Reshaping a nanobody against a nucleotidyltransferase domain protein

The surface this nanobody covers is a mostly helical patch on a nucleotidyltransferase domain-containing protein from Chitinophagaceae. It takes in the end of one helix, the loop that follows, and a second helical stretch from further along the chain. All structures and binding outcomes here are computational estimates, and none has been measured.

Target sequence: MDNRVAQIAKEYKTNLQQIYGNELAELVLFGSHARGDYHEESDIDFAIVLHSPDTRASAELIKTSPLSSRLSIKYGVAISSLPVALHKKQTSMLGVYREIRKDGITI

Starting nanobody: QVQLVESGGGLVRTGGSLRLSCAASGSSLGLLTVKWYRQAPGLQREWIATIYVSGSTKYASSVEGRFTGSRENEETVYLYLNNLEPEDTAVYYCEVLDFSTGENYWGQGTQVTVSS

Structure prediction before any mutation:
């Protein structure tokens, strides 16, 4: 993981903890930055893993977009976020969740 | 700019209850984490509660079990103060963090006085 991406991830997690408190189970870096096959224009992909079994991604993106937009502007990057219930992150057979389990880096 | 107003303070006897309110002028608190602090005379401001955007809550050990934070609507955050003691006498403040700017905002406070 690139040192700049590590800095962004730490700041993102600290602020997400202020949004979610104990509801934030994990923040997981995935995609090209987790695999190491990124290029300069690659998105920085995060899974926002929440304890609530009823997690609705659209509602959570509304809560977090002011933060992710500010950090994207601050660092000149594209932050892409995937809110997900912990049980889905652990058990879903959809390709994106299998990738997160296989290659994801917990922040 | 967010302007915060605390209200609901007053004089109450030991064992009594109050409901404090934190509201933002011209906007809602539904997407803002709200923290409550208090400052007793001669002491530093003490954190007492956080009501997260998610709806989860966290309390200082000094108030846990007696104070309850609540989001009952999108405009106002409440702090219910129960089983009040004279040591709870303080000015109570709310603080919000605006995640779009990274800036904190404070209210001017509401006085709570607990008499014997």
């Amino acid at each position: 993981m690139d040192n700049r991406v590590a800095q962004i991830a730490k700041e993102y997690k600290t602020n997400l903890q202020q949004i979610y408190g104990n509801e934030l189970a994990e923040l997981v870096l995935f995609g090209s930055h987790a695999r190491g096959d990124y290029h300069e224009e690659s998105d920085i992909d995060f899974a926002i893993v929440l304890h609530s079994p009823d997690t609705r991604a659209s509602a959570e993106l509304i809560k977090t977009s002011p933060l992710s937009s500010r950090l994207s502007i601050k660092y000149g990057v594209a932050i892409s976020s995937l809110p997900v219930a912990l049980h889905k992150k652990q058990t879903s057979m959809l390709g994106v969740y299998r990738e997160i389990r296989k290659d994801g880096i917990t922040i | 700019q967010v302007q915060l107003v605390e209200s609901g303070g007053g004089l109450v006897r030991t064992g009594g209850s109050l409901r404090l309110s934190c509201a933002a002028s011209g906007s809602s608190l539904g997407l803002l984490t709200v923290k409550w602090y208090r400052q007793a005379p001669g002491l530093q401001r003490e954190w007492i509660a956080t009501i997260y955007v998610s709806g989860s809550t966290k309390y200082a050990s000094s108030v846990e079990g007696r104070f309850t934070g609540s989001r009952e609507n999108e405009e106002t955050v409440y702090l219910y103060l129960n089983n009040l003691e004279p040591e709870d006498t303080a000015v109570y403040y709310c603080e919000v963090l605006d995640f779009s700017t990274g800036e904190n905002y404070w209210g001017q406070g509401t006085q709570v006085t607990v008499s014997s």

Residues are numbered sequentially along each chain, without an antibody numbering scheme. On the target, the first helix supplies Asn15 and Gln17 through Tyr20, the loop runs from Gly21 to Glu23, and the second stretch supplies Ile62, Lys63, Pro66, Leu67 and Arg70. The nanobody meets them with its three binding loops, CDR1, CDR2 and CDR3. Each round makes one or more swaps in the parent, meaning the best design so far, and is compared with it.

1. What happens on changing tyrosine 52 to threonine in CDR2? Result: the swap is predicted to be severely damaging, and the parent stays. The binder's Tyr52 lies across the target's Gln18, Ile19, Tyr20 and Gly21, where the helix turns into the loop. With threonine, the complex cannot be modelled reliably. A short, branched side chain probably cannot cover the surface that the flat ring does.

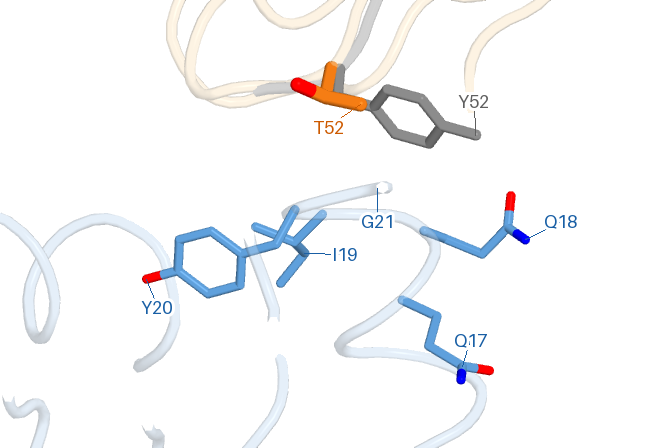
Tyrosine 52 to threonine, laid onto the parent's pose, with the old side chain in gray, the new one in orange and target residues Gln17 through Gly21 in blue. Each close-up shows one of several predicted models, with close polar atoms joined by dashes; the discussion ignores those that don't recur across predictions.

2. How does the design respond to changing lysine 58 to aspartate, also in CDR2? Result: it is expected to be a stronger binder and becomes the parent. Lys58 has no consistent contact with the target, while Asp58 just brushes the target's Asn22. Reversing the charge may suit the edge of this loop, which also carries the acidic Glu23, but that is far from obvious, and so faint a contact does not explain the gain.

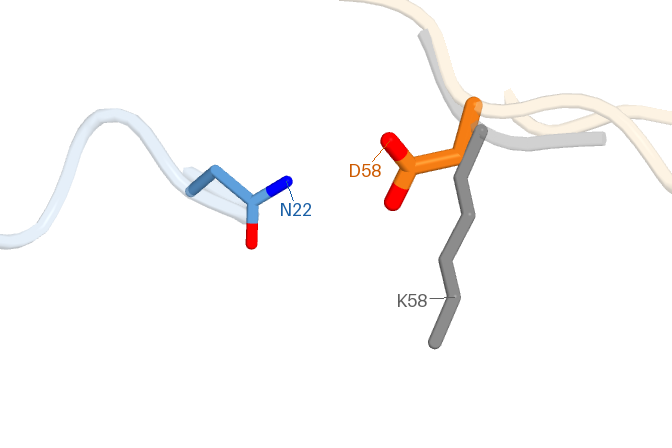
Lysine 58 to aspartate, with the target's Asn22.

3. What follows from changing leucine 31 to lysine in CDR1? Result: the variant ranks lower and is dropped. The binder's Leu31 rests against the target's Lys63, whereas Lys31 finds no lasting partner. A lysine has a long hydrocarbon stem that leucine can lean on, and the swap plausibly gives up that contact while bringing like charges near each other.

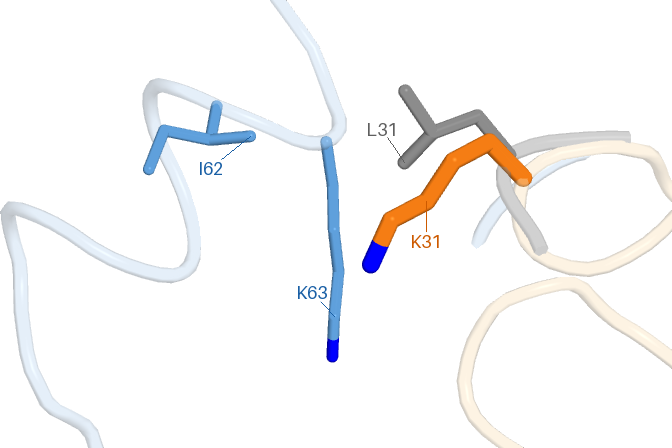
Leucine 31 to lysine, with the target's Ile62 and Lys63.

4. How does changing tyrosine 52 to asparagine fare? Result: a much weaker binder is expected, so the parent is kept. Where the binder's tyrosine covers the target's Gln18 through Gly21, asparagine leaves no dependable binding arrangement. Its amide can form hydrogen bonds, but polarity alone apparently cannot stand in for the broad ring.

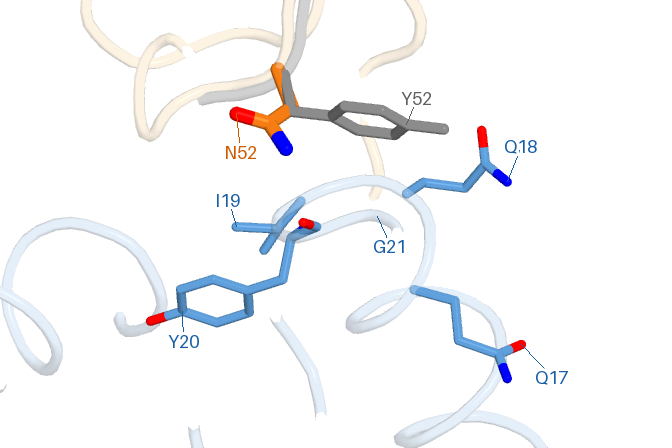
Asparagine in place of tyrosine 52, laid onto the parent's pose beside target residues Gln17 through Gly21.

5. What if two CDR2 swaps come together, tyrosine 52 to phenylalanine and serine 54 to tyrosine? Result: the pair ranks far lower and is discarded. In the parent, the binder's Ser54 sits against the target's Tyr20, hydrogen-bonds to its backbone, and makes a backbone-to-backbone hydrogen bond with the target's Ile19. The variant has no trustworthy placement on the target. A bulky ring at 54 could crowd this close approach, but position 52 loses its hydroxyl at the same time, so the blame cannot be assigned.

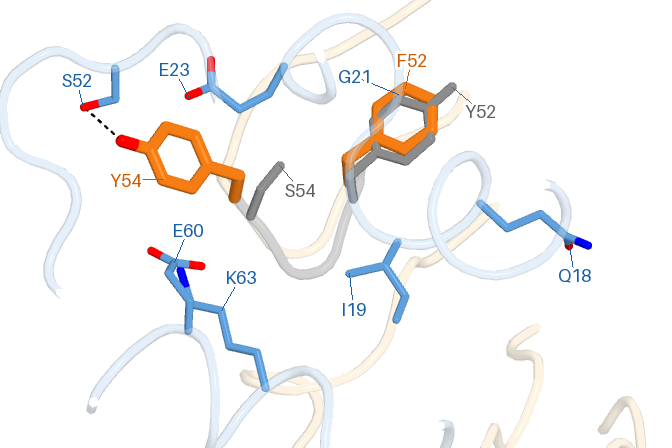
Tyrosine 52 to phenylalanine and serine 54 to tyrosine, with target residues including Gln18, Ile19, Gly21, Glu23 and Lys63.

6. What does changing leucine 97 to valine do in CDR3? Result: this is predicted to be damaging, and leucine remains. The binder's Leu97 presses against the target's Gln18, which Val97 only grazes. Both side chains are hydrophobic, so the likely cause is valine's shorter reach.

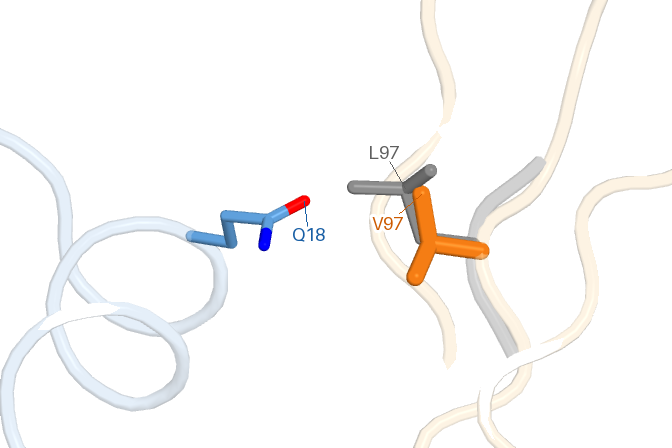
Leucine 97 to valine, with the target's Gln18.

7. What comes of changing tyrosine 52 to serine along with phenylalanine 99 to aspartate? Result: the design is expected to be a far weaker binder and goes no further. The binder's Phe99, in CDR3, bridges the two helical stretches. Its ring contacts the target's Gln18, Ile19 and Leu67, and its backbone hydrogen-bonds to the target's Arg70. With small polar groups replacing both this ring and that of Tyr52, no reliable complex emerges. Aspartate seems a poor match for isoleucine and leucine, though either swap could account for the loss.

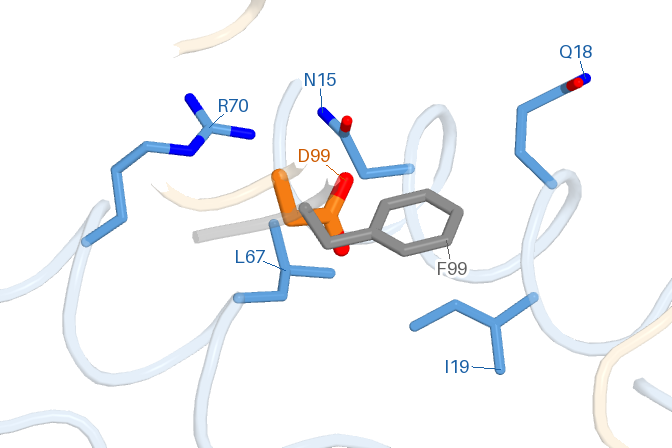
Phenylalanine 99 to aspartate, laid onto the parent's pose, with the target's Asn15, Gln18, Ile19, Leu67 and Arg70.

8. Where does changing leucine 97 to tyrosine lead? Result: the variant ranks below the parent, which stays. The binder's Tyr97 trades leucine's packing against Gln18 for hydrogen bonds to the target's Asn15 and Arg70. Elsewhere, the binder's Leu31 loses the target's Lys63, and its Ser54 loses the bond to the target's Tyr20 backbone. The larger residue may shift the whole nanobody, so that the new bonds cost more than they bring. Valine and tyrosine both give up the close fit to Gln18.

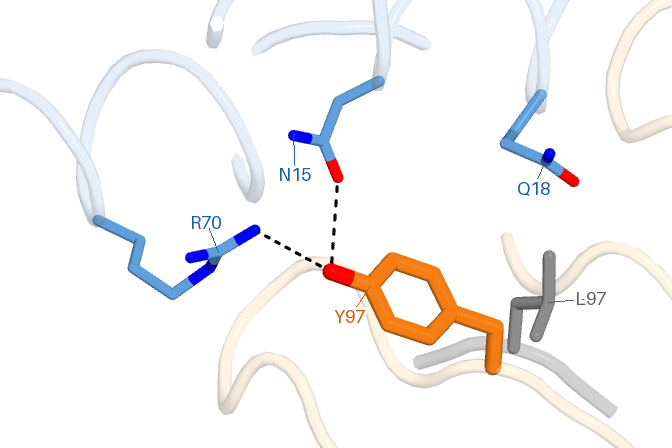
Leucine 97 to tyrosine, with the target's Asn15, Gln18 and Arg70.

9. What is the effect of changing tyrosine 52 to histidine? Result: the predicted damage is large, and the swap is left behind. The tyrosine's contacts with the target's Gln18 through Gly21 give way to a complex too uncertain to interpret. Histidine is aromatic but smaller and more polar, which suggests that having a ring is not sufficient here.

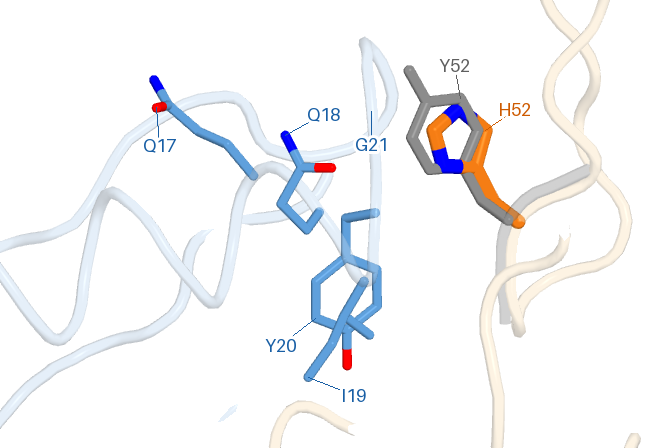
Histidine in place of tyrosine 52, laid onto the parent's pose beside target residues Gln17 through Gly21.

10. What about changing serine 54 to glutamate? Result: the design ranks far lower, so serine stays. The binder's Ser54 is tucked against the backbone of the target's Ile19 and Tyr20, and with glutamate no convincing binding position is found. A long side chain may not fit so close to the target's main chain, and its charge could also be unwelcome near the target's Glu23.

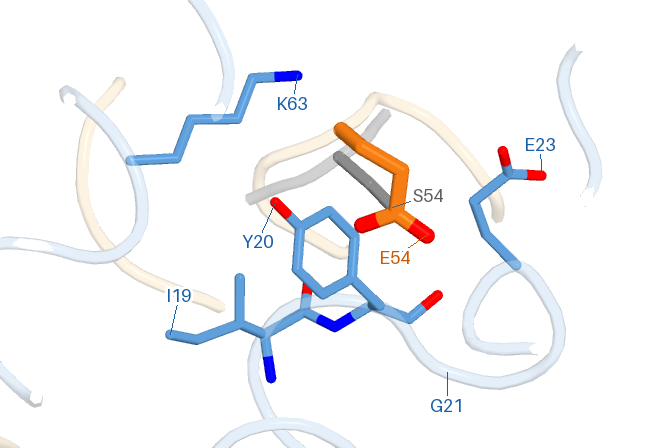
Serine 54 to glutamate, laid onto the parent's pose, with the target's Ile19, Tyr20, Gly21, Glu23 and Lys63.

11. What happens with glycine 30 to aspartate in CDR1 plus serine 100 to alanine in CDR3? Result: the combination is predicted to be advantageous, and both swaps enter the new parent. The binder's position 30 has no regular contact with the target before or after. Its Ala100 skims the target's Pro66 and Arg70, just as Ser100 does. The contacts do not explain the gain, and neither swap can be credited alone.

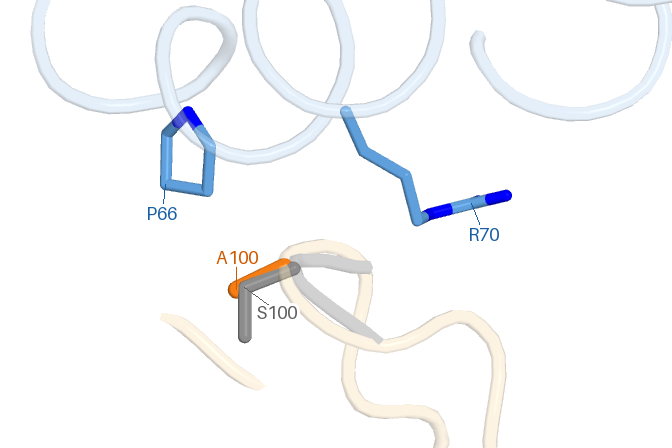
Serine 100 to alanine, with the target's Pro66 and Arg70.

12. How does the design take to changing leucine 31 to asparagine? Result: a weaker binder is expected, and the parent is unchanged. The binder's Leu31 lies against the target's Lys63, but Asn31 holds no stable contact. Since asparagine is neutral, charge repulsion cannot be the whole story at this position. The loss of a hydrophobic side chain fits both this round and round 3.

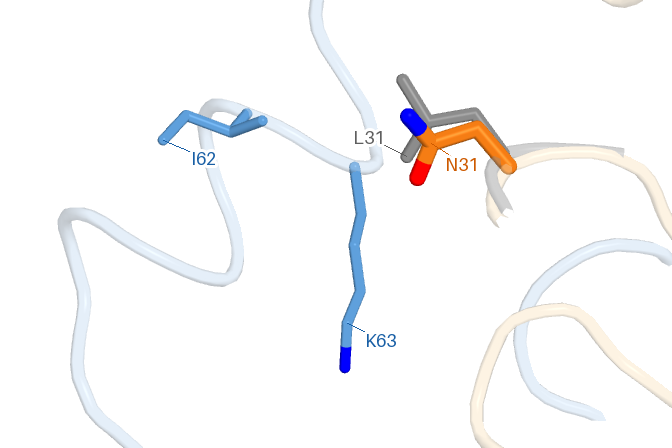
Leucine 31 to asparagine, with the target's Ile62 and Lys63.

13. What follows from changing leucine 32 to methionine in CDR1? Result: the variant ranks far higher and takes over as the parent. Neither Leu32 nor Met32 makes a persistent contact with the target, so the interface offers no direct explanation. One possibility is that the more flexible methionine settles differently within the nanobody and helps position the binding loops.

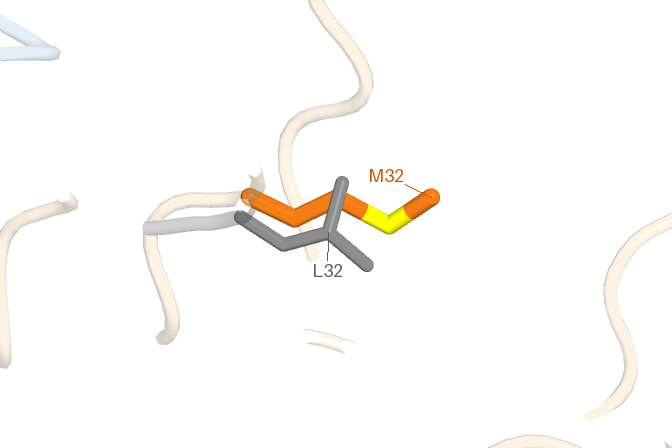
Leucine 32 to methionine, with no target residue near enough to be drawn.

14. What does changing leucine 31 to valine do? Result: the swap is predicted to be damaging and is not kept. In the current parent, the binder's Leu31 lightly touches the target's Ile62, Lys63 and Pro66, and Val31 keeps only a faint contact with Ile62. Valine is hydrophobic too, so taken with lysine and asparagine, this suggests that the site favors leucine's length as well as its nonpolar character.

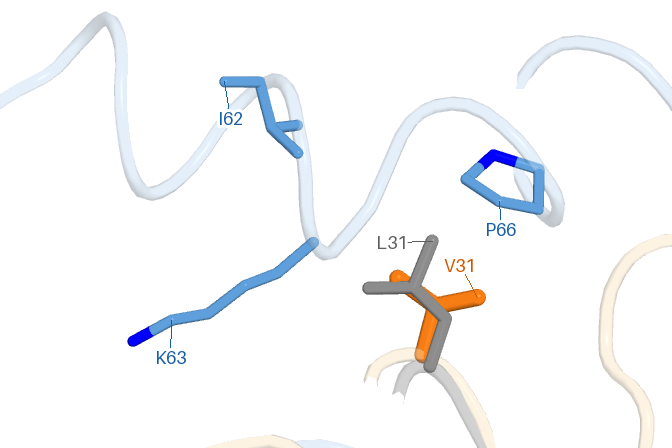
Leucine 31 to valine, with the target's Ile62, Lys63 and Pro66.

15. What comes of pairing serine 54 to arginine with phenylalanine 99 to alanine? Result: a much weaker binder is expected, and the parent stands. The binder's Arg54 still touches the target's Tyr20 and reaches new target partners, hydrogen-bonding to Ser52 and forming salt bridges with Asp54 and Glu60. However, it loses serine's bonds to the Ile19 and Tyr20 backbone and comes close to the target's positive Lys63. The binder's Ala99 keeps the target's Leu67 and the backbone bond to Arg70, but lets go of Gln18 and Ile19. The binder's Thr33 gains a bond to the Ile19 backbone. The new polar contacts apparently fail to repay the losses, though the costs of the two swaps cannot be separated.

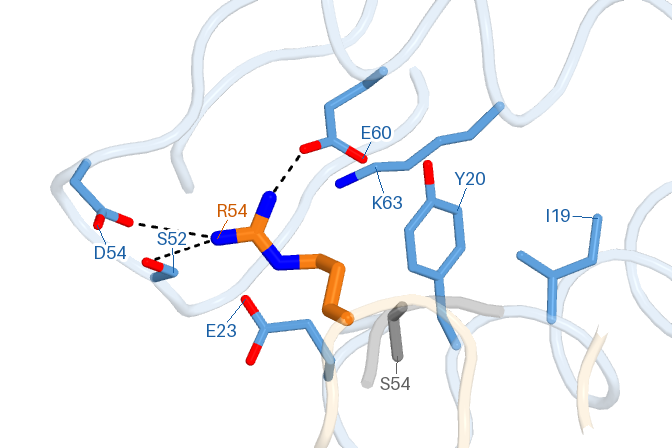
Serine 54 to arginine, with target residues including Ile19, Tyr20, Ser52, Asp54, Glu60 and Lys63.

16. How does changing glycine 102 to methionine in CDR3 fare? Result: it ranks far below the parent and is set aside. The binder's Gly102 only just reaches the target's Arg70, while Met102 lies against both Leu67 and Arg70. Meanwhile, the binder's Phe99 loses its backbone hydrogen bond to Arg70. The added side chain may displace the arginine, or the loop may need glycine's backbone freedom.

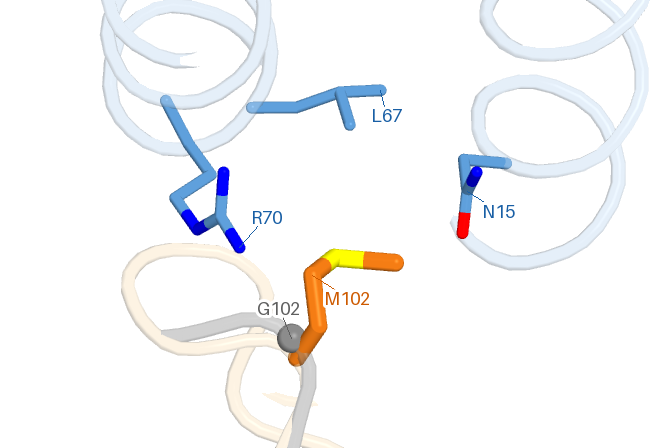
Glycine 102 to methionine, with the target's Asn15, Leu67 and Arg70.

17. What if tyrosine 52 to phenylalanine is combined with phenylalanine 99 to isoleucine? Result: the pair is predicted to be very damaging, so neither swap is carried forward. The binder's Phe52 covers the target's Gln18 through Gly21 as tyrosine does. Its Ile99 retains the target's Ile19 and the backbone bond to Arg70, but loses Gln18 and Leu67. The binder's Lys35 also loses its hydrogen bond to Gln18, and a bond to the target's Tyr20 backbone passes from the binder's Ser54 to its Ser56. Reduced coverage at 99 is a plausible cause, but the missing hydroxyl at 52 may matter too.

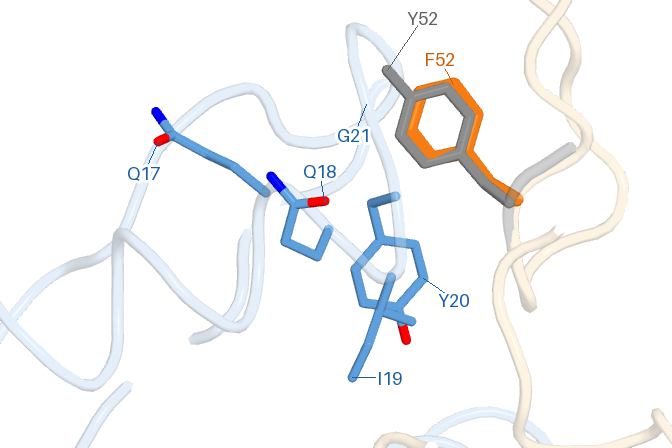
Tyrosine 52 to phenylalanine, with target residues Gln17 through Gly21.

18. What is the effect of changing alanine 100 to glutamine? Result: the swap is predicted to be tolerated, ranking about level with the parent, which is retained. The binder's Ala100 skims the target's Pro66 and Arg70, whereas Gln100 rests more fully on Pro66. Elsewhere, the binder's Ser54 loses its bond to the target's Tyr20 backbone. Position 100 seems to have room for a longer polar side chain, with no net benefit.

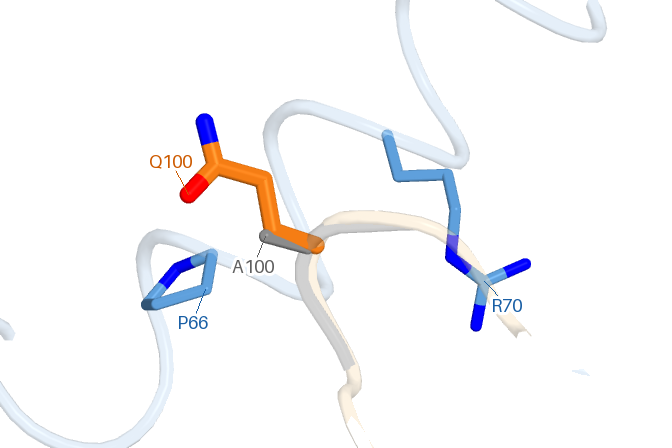
Alanine 100 to glutamine, with the target's Pro66 and Arg70.

The best design overall is the parent from round 13. It carries glycine 30 to aspartate, leucine 32 to methionine, lysine 58 to aspartate and serine 100 to alanine. It ranks far higher than the starting nanobody, and its interface is modelled with confidence.

Final nanobody: QVQLVESGGGLVRTGGSLRLSCAASGSSLDLMTVKWYRQAPGLQREWIATIYVSGSTDYASSVEGRFTGSRENEETVYLYLNNLEPEDTAVYYCEVLDFATGENYWGQGTQVTVSS

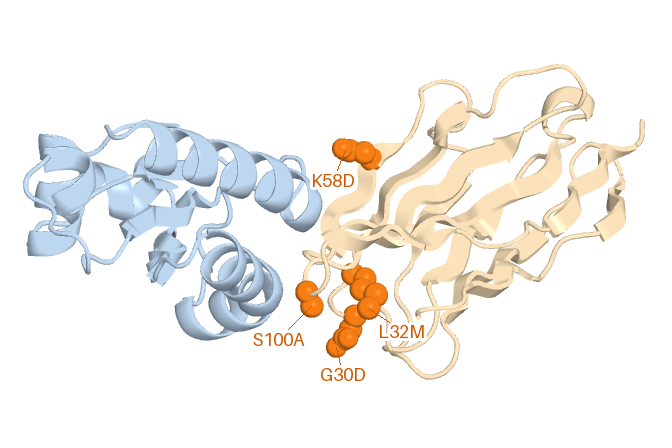
The whole final complex, with the target in pale blue, the binder in pale orange and the side chains that differ from the start as orange spheres.

For this target, the predictions favor a close fit around its Gln18, Ile19 and Tyr20. On the binder, Tyr52 spreads a large ring over the helix end, while Val53 and the small Ser54 bring their backbone close enough to hydrogen-bond with Ile19. Ser54 also bonds to the target's Tyr20 backbone, and Val53 nestles against the target's Ile19 and Lys63. The target's Gln18 is held by the binder's Thr33 at its backbone, by a hydrogen bond from Lys35, and by packing from Leu97. The binder's Phe99 links this region to the target's Leu67 and Arg70. Thr33, Lys35 and Val53 are never swapped, and Phe99 never alone, so the case for them rests mainly on their modelled contacts.

The predictions disfavor smaller polar residues at binder position 52, long or bulky ones at 54 (shown in isolation only for glutamate), and methionine in place of Gly102. They prefer leucine at 31 and 97 to every alternative tried, and they do not reward new hydrogen bonds or salt bridges that come at the expense of the existing fit. The predicted gains lie at the rim of the interface or away from it, in Met32, Asp58 and the pairing of Asp30 with Ala100, all of which leave the central contacts in place.